The surface this binder covers runs along the edge of a beta sheet, with helices and loops on either side and a mix of aromatic, aliphatic and polar side chains. It belongs to a ubiquitin-like protease family profile domain-containing protein from leotiomyceta, and the sequence shown may be a single domain of it.

Target sequence: MPSNKARLYVALYVRGGAAKMPGEEDTYHWALLVGPKSDKADDEEKPATMAPMQMILIRILIGKIEHTDRLAQILQQIPIRQEQQGWNCVLWIKEALSVLQAATNVMGTSVLDWEAVRSAAMSYCQRKRDEHRFDGTTNVDTSRIPTFDLIQGKETIK

The starting design, a 63-residue minibinder: MILKEIKLIKKGIIFEGHLFDDGLLTFYVKDGDKSYLLFYGPFSKEETDRLLSEFESSLKAIQ

The two are predicted to dock like this:
Amino acid sequence: MPSNKARLYVALYVRGGAAKMPGEEDTYHWALLVGPKSDKADDEEKPATMAPMQMILIRILIGKIEHTDRLAQILQQIPIRQEQQGWNCVLWIKEALSVLQAATNVMGTSVLDWEAVRSAAMSYCQRKRDEHRFDGTTNVDTSRIPTFDLIQGKETIK
Amino acid sequence: MILKEIKLIKKGIIFEGHLFDDGLLTFYVKDGDKSYLLFYGPFSKEETDRLLSEFESSLKAIQ
């Protein structure tokens, strides 16, 4: 039975400027994306639907969402710490994953461990860069966002 | 408080972005039965202005 539950993704975006974190995670902007399941990639990759997502380099599917309204409430309550030196969107994502991991009845099957998510996102994005996915030197379908399903451990959209 | 709002309705598709005064940036996209919601954590003002400008340009390029 296919699930119509929304999915949670980590999305990485192009960022200007030099990375400052030791692991260089801030090479990218990091975001959380709530969207439909990736097993219907053709339906998800319509150009008009994906236009705001064209800035996304890759996304990592990290889980099923059992209660989308509660997820949104939790994410909106995560502290904004702009006054802290070195604080950025990467650290916001790290805190978000930690809060969601501790929350009950919000996420279904999921991978919310920061090191697992960080490693997958950084590795997958680097792999796609090595393949020249983003630099316009290859003939690729730019209407599709490369997607790695961390639950299954495989790429679902190239 | 919302500091900046982007709203665009094109070919029945709704795009709505909000920048809040604490630096949180959200985007909502709806196309028929499908919807997407992005949550960005806060960035420096310079990074936020640049990112929002890039998103705004991408949204307006939709034809």
């Amino acid at each position: 039975m296919p699930s119509n539950k929304a999915r949670l993704y980590v999305a990485l975006y192009v960022r200007g400027g030099a990375a400052k974190m030791p692991g260089e995670e801030d090479t990218y902007h990091w975001a959380l994306l709530v969207g439909p399941k990736s097993d219907k990639a053709d339906d998800e990759e319509k150009p008009a639907t994906m236009a705001p997502m064209q800035m996304i380099l890759i996304r990592i599917l990290i889980g099923k969402i059992e209660h989308t309204d509660r997820l949104a409430q939790i994410l909106q309550q995560i502290p904004i710490r702009q006054e802290q030196q070195g604080w950025n969107c990467v650290l916001w994502i790290k805190e978000a994953l930690s809060v969601l991991q501790a929350a009950t009845n919000v996420m279904g099957t999921s991978v919310l461990d920061w090191e697992a998510v960080r490693s997958a996102a950084m590795s997958y994005c680097q792999r796609k860069r090595d393949e020249h996915r983003f630099d316009g030197t290859t003939n690729v379908d730019t209407s599709r966002i490369p997607t790695f399903d961390l639950i299954q451990g495989k790429e679902t959209i190239k | 408080m919302i500091l900046k709002e982007i709203k665009l309705i094109k070919k029945g598709i709704i795009f709505e972005g909000h920048l809040f005064d604490d630096g949180l940036l959200t985007f909502y996209v709806k196309d028929g039965d499908k919807s997407y919601l992005l949550f960005y954590g806060p960035f420096s003002k310079e990074e936020t202005d640049r990112l929002l400008s890039e998103f705004e340009s991408s949204l307006k390029a939709i034809q």

The binder's fourth strand pairs with the target's sheet, binder Leu37 and Phe39 making backbone hydrogen bonds to target Val34 and Leu32. Each step alters the baseline, meaning the best design so far, and is compared with it. All structures and outcomes here are predicted, not measured.

## Step 1: Arg50

Changing arginine 50 to alanine, in the binder's helix, leaves the modelled interaction about as strong as before. The arginine only grazes target Gly16, and alanine makes no consistent contact, so there seems little to lose. The baseline keeps Arg50.

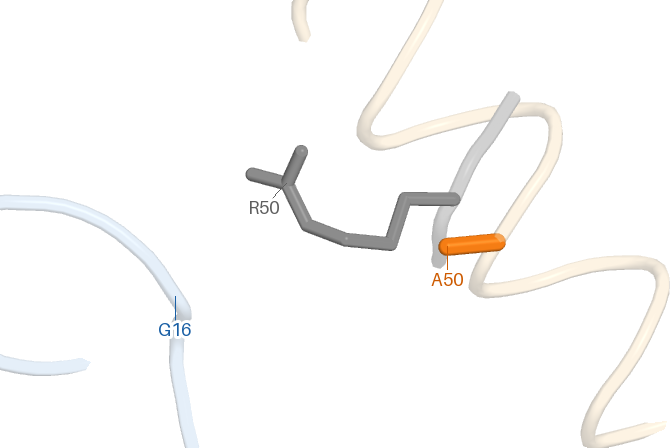
Arginine 50 to alanine near target Gly16, with the old side chain gray, the new one orange and the target's residues blue. Throughout, dashed lines are the polar contacts of just the one model drawn; the text counts only contacts that most of the models share.

## Step 2: Tyr40

Mutating tyrosine 40 to aspartate weakens the modelled interaction. From the fourth strand, the tyrosine hydrogen bonds to target Tyr13 and rests against both it and Ala31. A short, charged side chain probably cannot replace that ring, though the variant yields no reliable pose to inspect. Tyr40 stays.

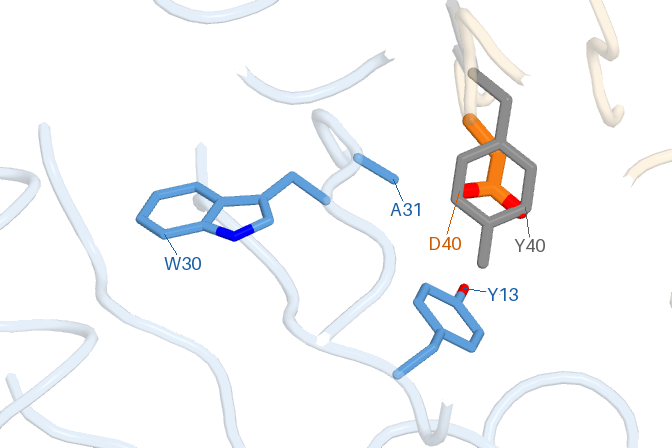
Tyrosine 40 to aspartate, overlaid on the earlier pose, with target Tyr13, Trp30 and Ala31.

## Step 3: Asp22

With aspartate 22 changed to valine, the modelled interaction gets weaker. This loop aspartate lies against target Ile80, and its backbone hydrogen bonds to target Gln82. The variant cannot be placed with confidence, so contacts leave the loss unexplained. The mutation is dropped.

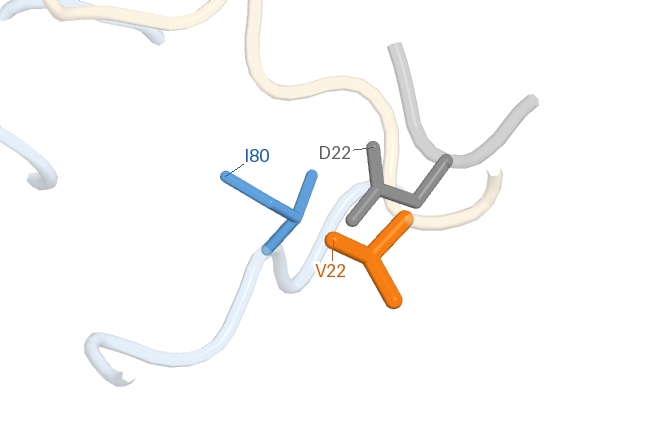
Aspartate 22 to valine beside target Ile80.

## Step 4: Pro42

Proline 42 to glutamine makes little difference to predicted strength. In the loop after the fourth strand, the proline nestles against target Ile80, Trp87 and Trp92, whereas glutamine merely brushes Val34. The binder also adopts a different pose, so the tie says little about the original contacts. Pro42 remains.

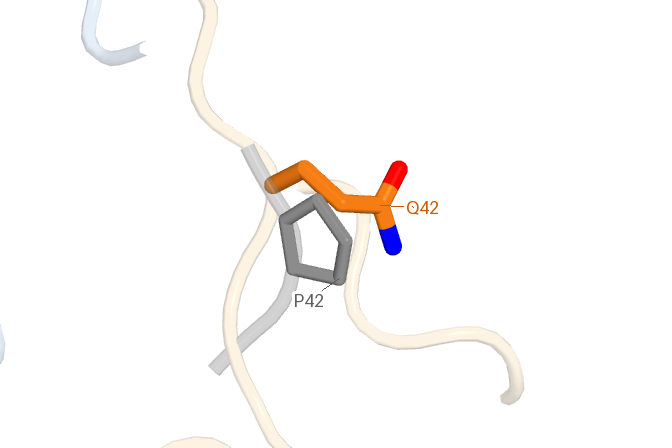
Proline 42 to glutamine, with the old binder overlaid on the new pose.

## Step 5: Gly41

Glycine 41 to proline makes the modelled interaction much stronger. The loop glycine hardly reaches target Cys89 and Trp92. Proline packs against both, as well as Ala31, and its backbone hydrogen bonds to target His29. Binder Tyr40 also gains a hydrogen bond to His29, although some contacts elsewhere lapse.

The proline ring plausibly fills a nonpolar hollow while stiffening the loop where it leaves the strand. This variant becomes the baseline.

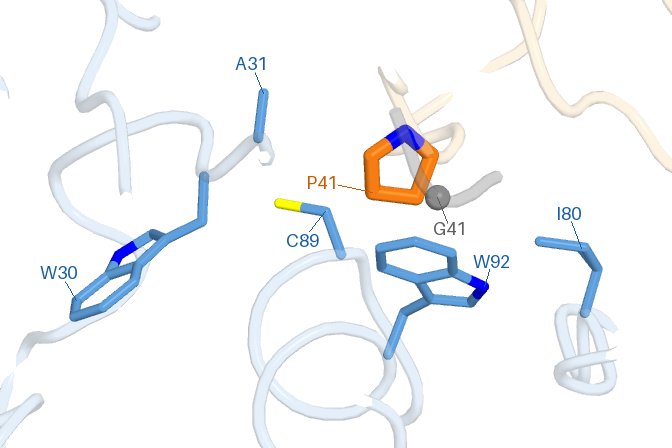
Glycine 41 to proline among target Trp30, Ala31, Ile80, Cys89 and Trp92.

## Step 6: Ile13 and Asp22

Together, isoleucine 13 to valine and aspartate 22 to lysine strengthen the modelled interaction. On the second strand, Ile13 has no lasting contact, while valine skims target Lys46, Ala48 and Thr49. Lys22 leans on target Ile80, as the aspartate does. Elsewhere, target Glu45 gains a salt bridge to binder Lys34 but also sits near the like-charged binder Asp31. Neither mutation can be credited alone, and both carry forward.

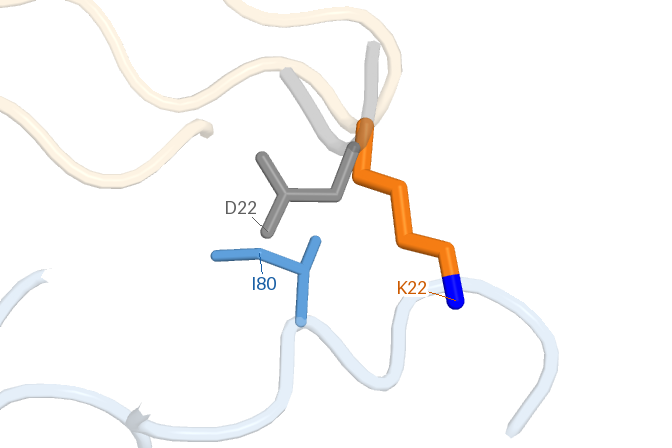
Aspartate 22 to lysine beside target Ile80.

## Step 7: Leu38 and Tyr40

The modelled interaction gets much weaker with leucine 38 to tryptophan plus tyrosine 40 to tryptophan. Trp38 keeps the leucine's contacts with target Leu33 and Met53, adding Met50 and a hydrogen bond to Tyr13. Trp40 keeps target Tyr13 and Ala31 and adds His29. These contacts don't explain the decline, though such bulky rings may strain the fit of the paired strand. Neither is kept.

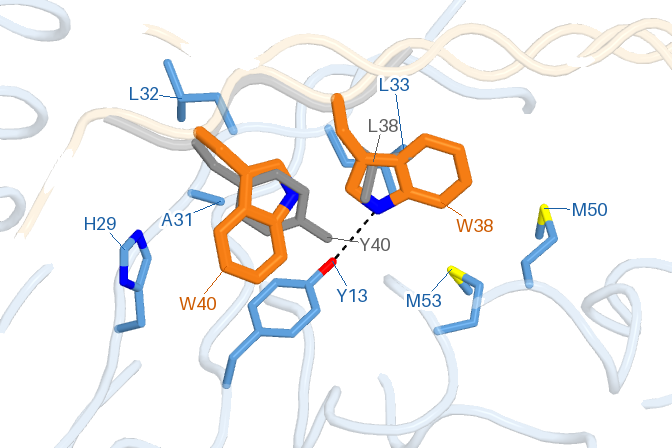
Leucine 38 and tyrosine 40, each to tryptophan, near target Tyr13, His29, Leu33, Met50 and Met53.

## Step 8: Phe43

Mutating phenylalanine 43 to glutamate gives a stronger modelled interaction. The loop phenylalanine touches target Arg15, Asp26, His29, Asn88 and Cys89, with a backbone hydrogen bond to Gln82. Glutamate gives up Asp26 and Gln82, but forms a salt bridge with Arg15 and a hydrogen bond to the backbone of Cys89. This largely polar patch apparently suits a carboxylate better than a nonpolar ring. Glu43 joins the baseline.

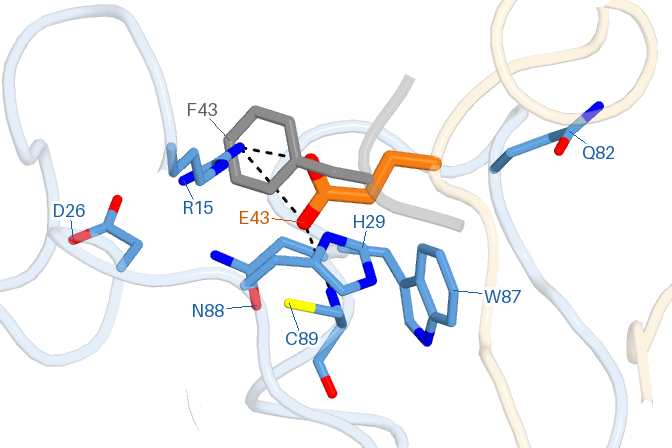
Phenylalanine 43 to glutamate, with target residues including Arg15, His29, Asn88 and Cys89.

## Step 9: Tyr40 and Lys45

Combining tyrosine 40 to glutamine with lysine 45 to isoleucine sharply weakens the modelled interaction. Tyrosine's packing against target Tyr13 and His29 gives way to faint contact with Tyr13 and Ala31, and binder Pro41 loses its hydrogen bond to His29. In the helix, Ile45 engages target Gln82 more closely than lysine does. The missing ring is the likelier cause, but the pair cannot establish that. Both are discarded.

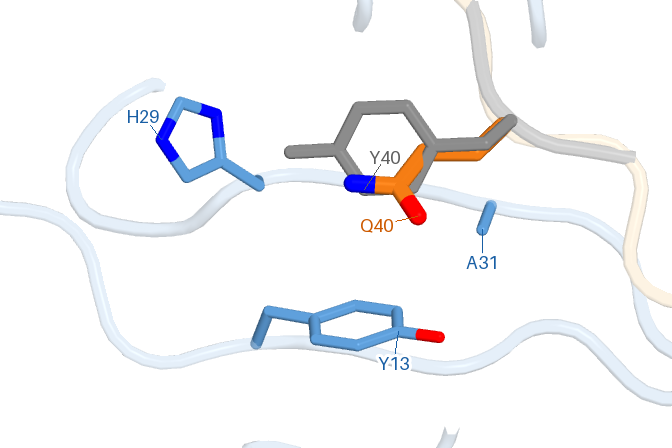
Tyrosine 40 to glutamine beside target Tyr13, His29 and Ala31.

## Step 10: Lys22

Predicted strength holds steady when lysine 22 changes to leucine. Either residue rests on target Gln77 and bonds backbone to backbone with Ile80, suggesting that the positive charge contributes little. The baseline is unchanged.

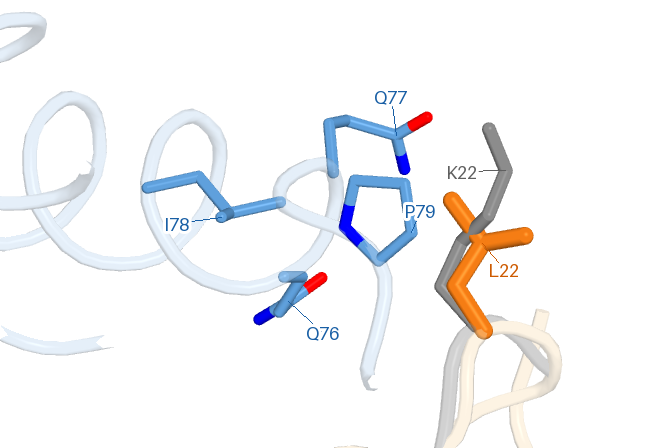
Lysine 22 to leucine alongside target Gln76, Gln77, Ile78 and Pro79.

## Step 11: Phe20 and Ser44

Phenylalanine 20 to valine with serine 44 to methionine leaves the modelled interaction much the same. On the second strand, the smaller valine still reaches target Gln76. Loop position 44 hydrogen bonds to target Gln82 through its backbone, which methionine also provides. Neither mutation is adopted.

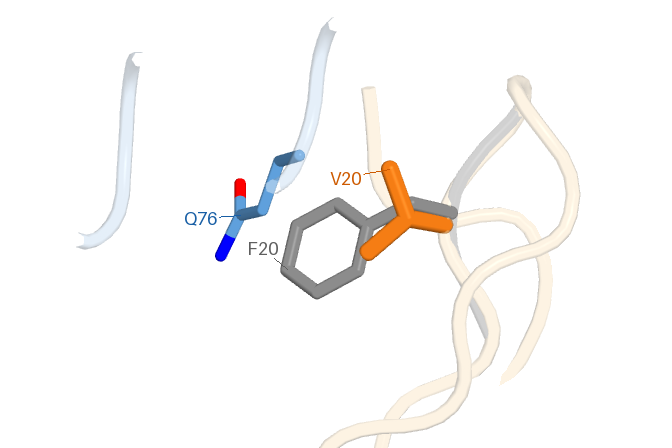
Phenylalanine 20 to valine beside target Gln76.

## Step 12: Pro41

Changing proline 41 to leucine weakens the modelled interaction. The backbone hydrogen bond to target His29 survives, as does contact with Trp92, but the side chain trades Ala31 and Cys89 for Ile80 and Trp87. Binder Lys22 loses its backbone bond to Ile80. Proline's compact, rigid shape seems to matter beyond its hydrophobicity, and it stays.

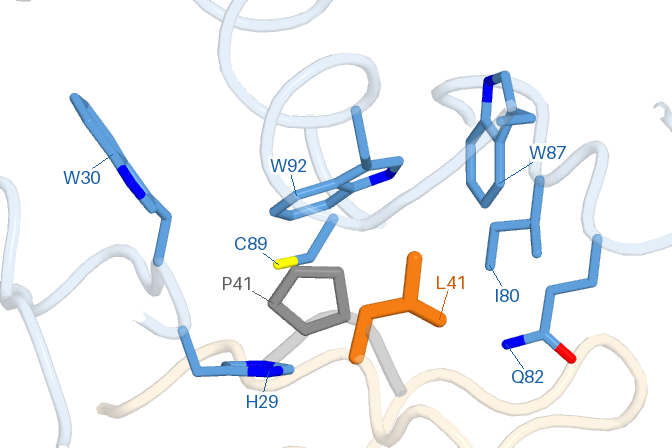
Proline 41 to leucine near target His29, Ile80, Trp87, Cys89 and Trp92.

## Step 13: Lys22

Lysine 22 to methionine has no appreciable effect on the modelled interaction. Methionine preserves the contact with target Gln77 and the backbone bond to Ile80, and also reaches Pro79, to no evident benefit. Lys22 remains.

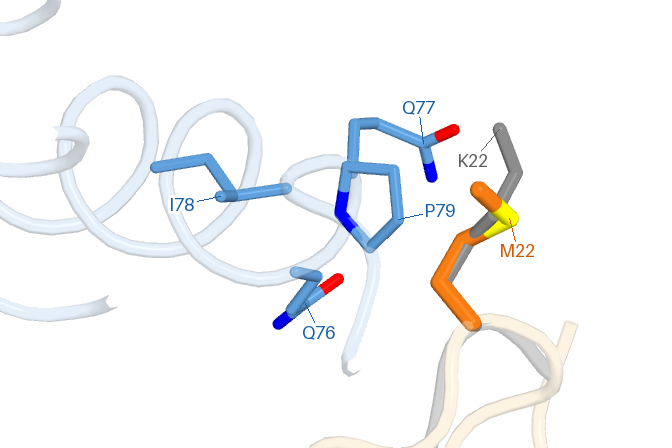
Lysine 22 to methionine alongside target Gln76, Gln77, Ile78 and Pro79.

## Step 14: Lys22

After mutating lysine 22 to threonine, predicted binding is about level. Threonine holds the same contacts, adding target Pro79 and a hydrogen bond to the backbone of Gln76, while binder Leu24 loses touch with target Leu75. An extra hydrogen bond need not bring a net gain, and the baseline stands.

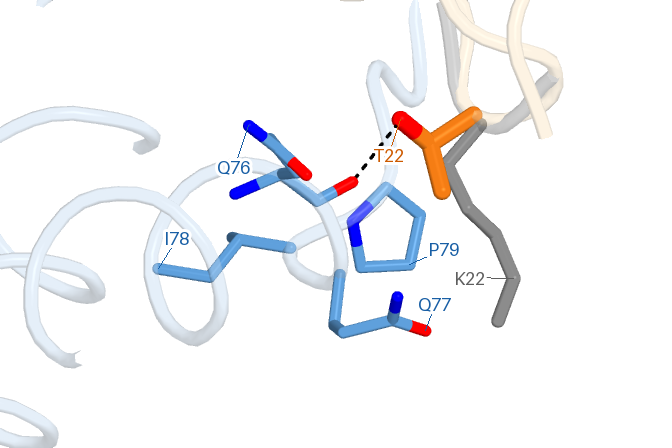
Lysine 22 to threonine alongside target Gln76, Gln77, Ile78 and Pro79.

## Step 15: Tyr40 and Pro42

Tyrosine 40 to asparagine, paired with proline 42 to phenylalanine, makes the modelled interaction far weaker. Asn40 hydrogen bonds to target His29 but lacks the ring's packing against it and Tyr13. Phe42 leaves target Ile80 for His29, with a backbone bond to Gln82. The result fits a need for the ring at position 40, though the altered loop may share the blame. Both are dropped.

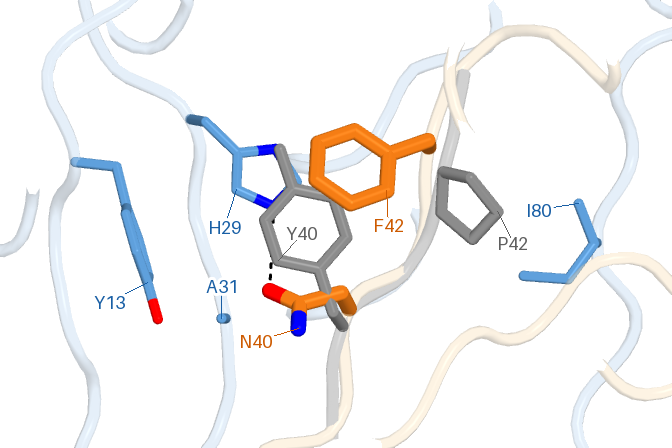
Tyrosine 40 to asparagine and proline 42 to phenylalanine, with target Tyr13, His29, Ala31 and Ile80.

## Step 16: Leu38 and Pro41

Leucine 38 to phenylalanine plus proline 41 to leucine greatly weakens the modelled interaction. Position 38 keeps target Leu33 but exchanges Tyr13 and Pro52 for Met53. Leu41 again loses target Ala31 and reaches Ile80 and Trp87. Since Leu41 alone costs less, the larger residue at 38 probably adds to the penalty. Neither carries forward.

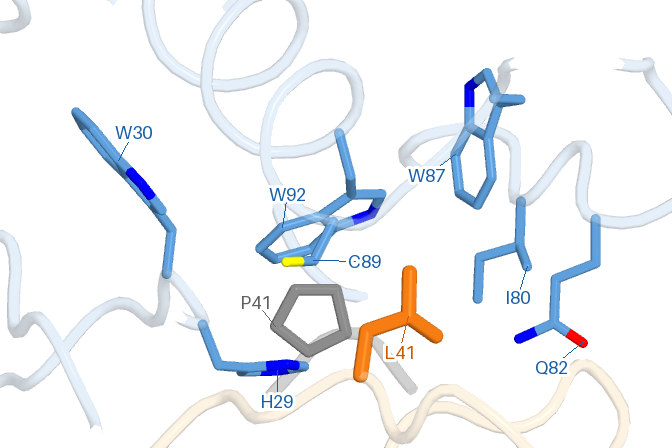
Proline 41 to leucine among target His29, Ile80, Trp87, Cys89 and Trp92.

## Step 17: Glu43

With glutamate 43 changed to glycine, the modelled interaction gets much weaker. The salt bridge to target Arg15, the hydrogen bond to Cys89 and the surrounding packing all vanish, replaced only by a backbone bond to Gln82. Glycine may also loosen the loop. The baseline retains Glu43.

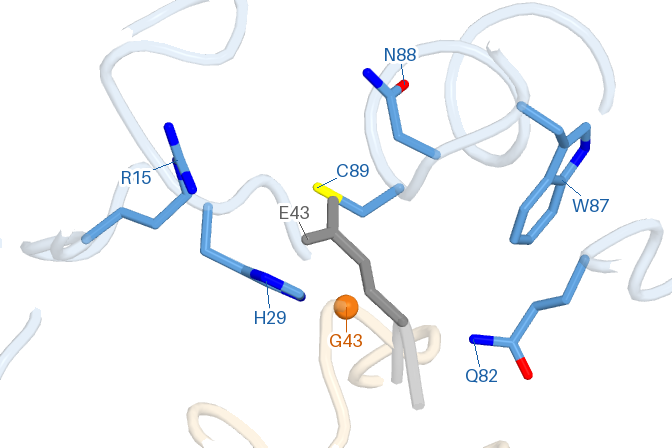
Glutamate 43 to glycine near target Arg15, His29, Gln82, Asn88 and Cys89.

## Step 18: Phe55

Phenylalanine 55 to isoleucine, in the helix, yields a weaker modelled interaction. Both side chains touch target Pro52, but binder Leu38 loses its own contact there, and binder Phe15 parts from target Thr49. The ring may help hold nearby side chains in place. Phe55 stays.

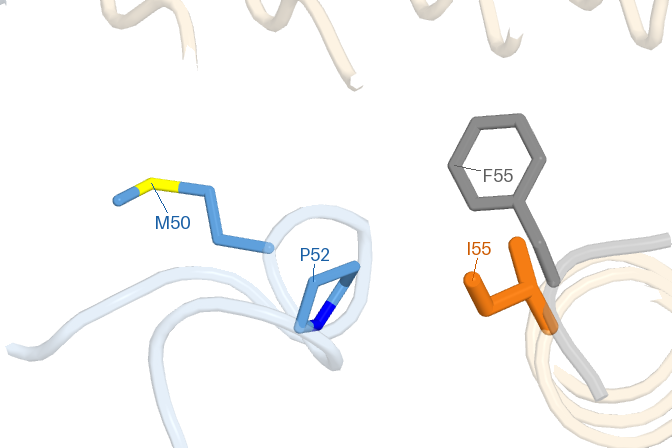
Phenylalanine 55 to isoleucine beside target Met50 and Pro52.

## What this target wants

The best design is the one from step 8, carrying Val13, Lys22, Pro41 and Glu43. Its modelled interaction is much stronger than the starting design's, and its interface is confidently predicted.

Final sequence: MILKEIKLIKKGVIFEGHLFDKGLLTFYVKDGDKSYLLFYPPESKEETDRLLSEFESSLKAIQ

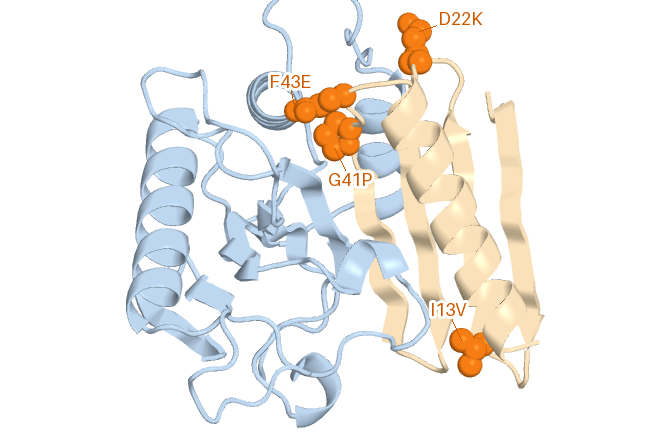
The whole final complex, with the target pale blue, the binder pale orange and side chains that differ from the start as orange spheres.

The predictions favor a binder strand paired with target Leu32 and Val34, with hydrophobic Leu38 and Phe39 packing on either side and the ring of Tyr40 against target Tyr13 and His29. In the following loop, they favor a compact proline at 41 against target Ala31, Cys89 and Trp92, and glutamate at 43 facing target Arg15. On the binder's helix, phenylalanine at 55 is preferred to isoleucine.

Binder position 22 is more permissive: lysine, leucine, methionine and threonine fare alike and share a backbone bond to target Ile80, although valine does worse than aspartate in the starting design. The models argue against small polar residues at 40, glycine or leucine at 41, and glycine at 43. Extra bulk at 38 and 40 also looks unfavorable, though that evidence comes only from paired mutations.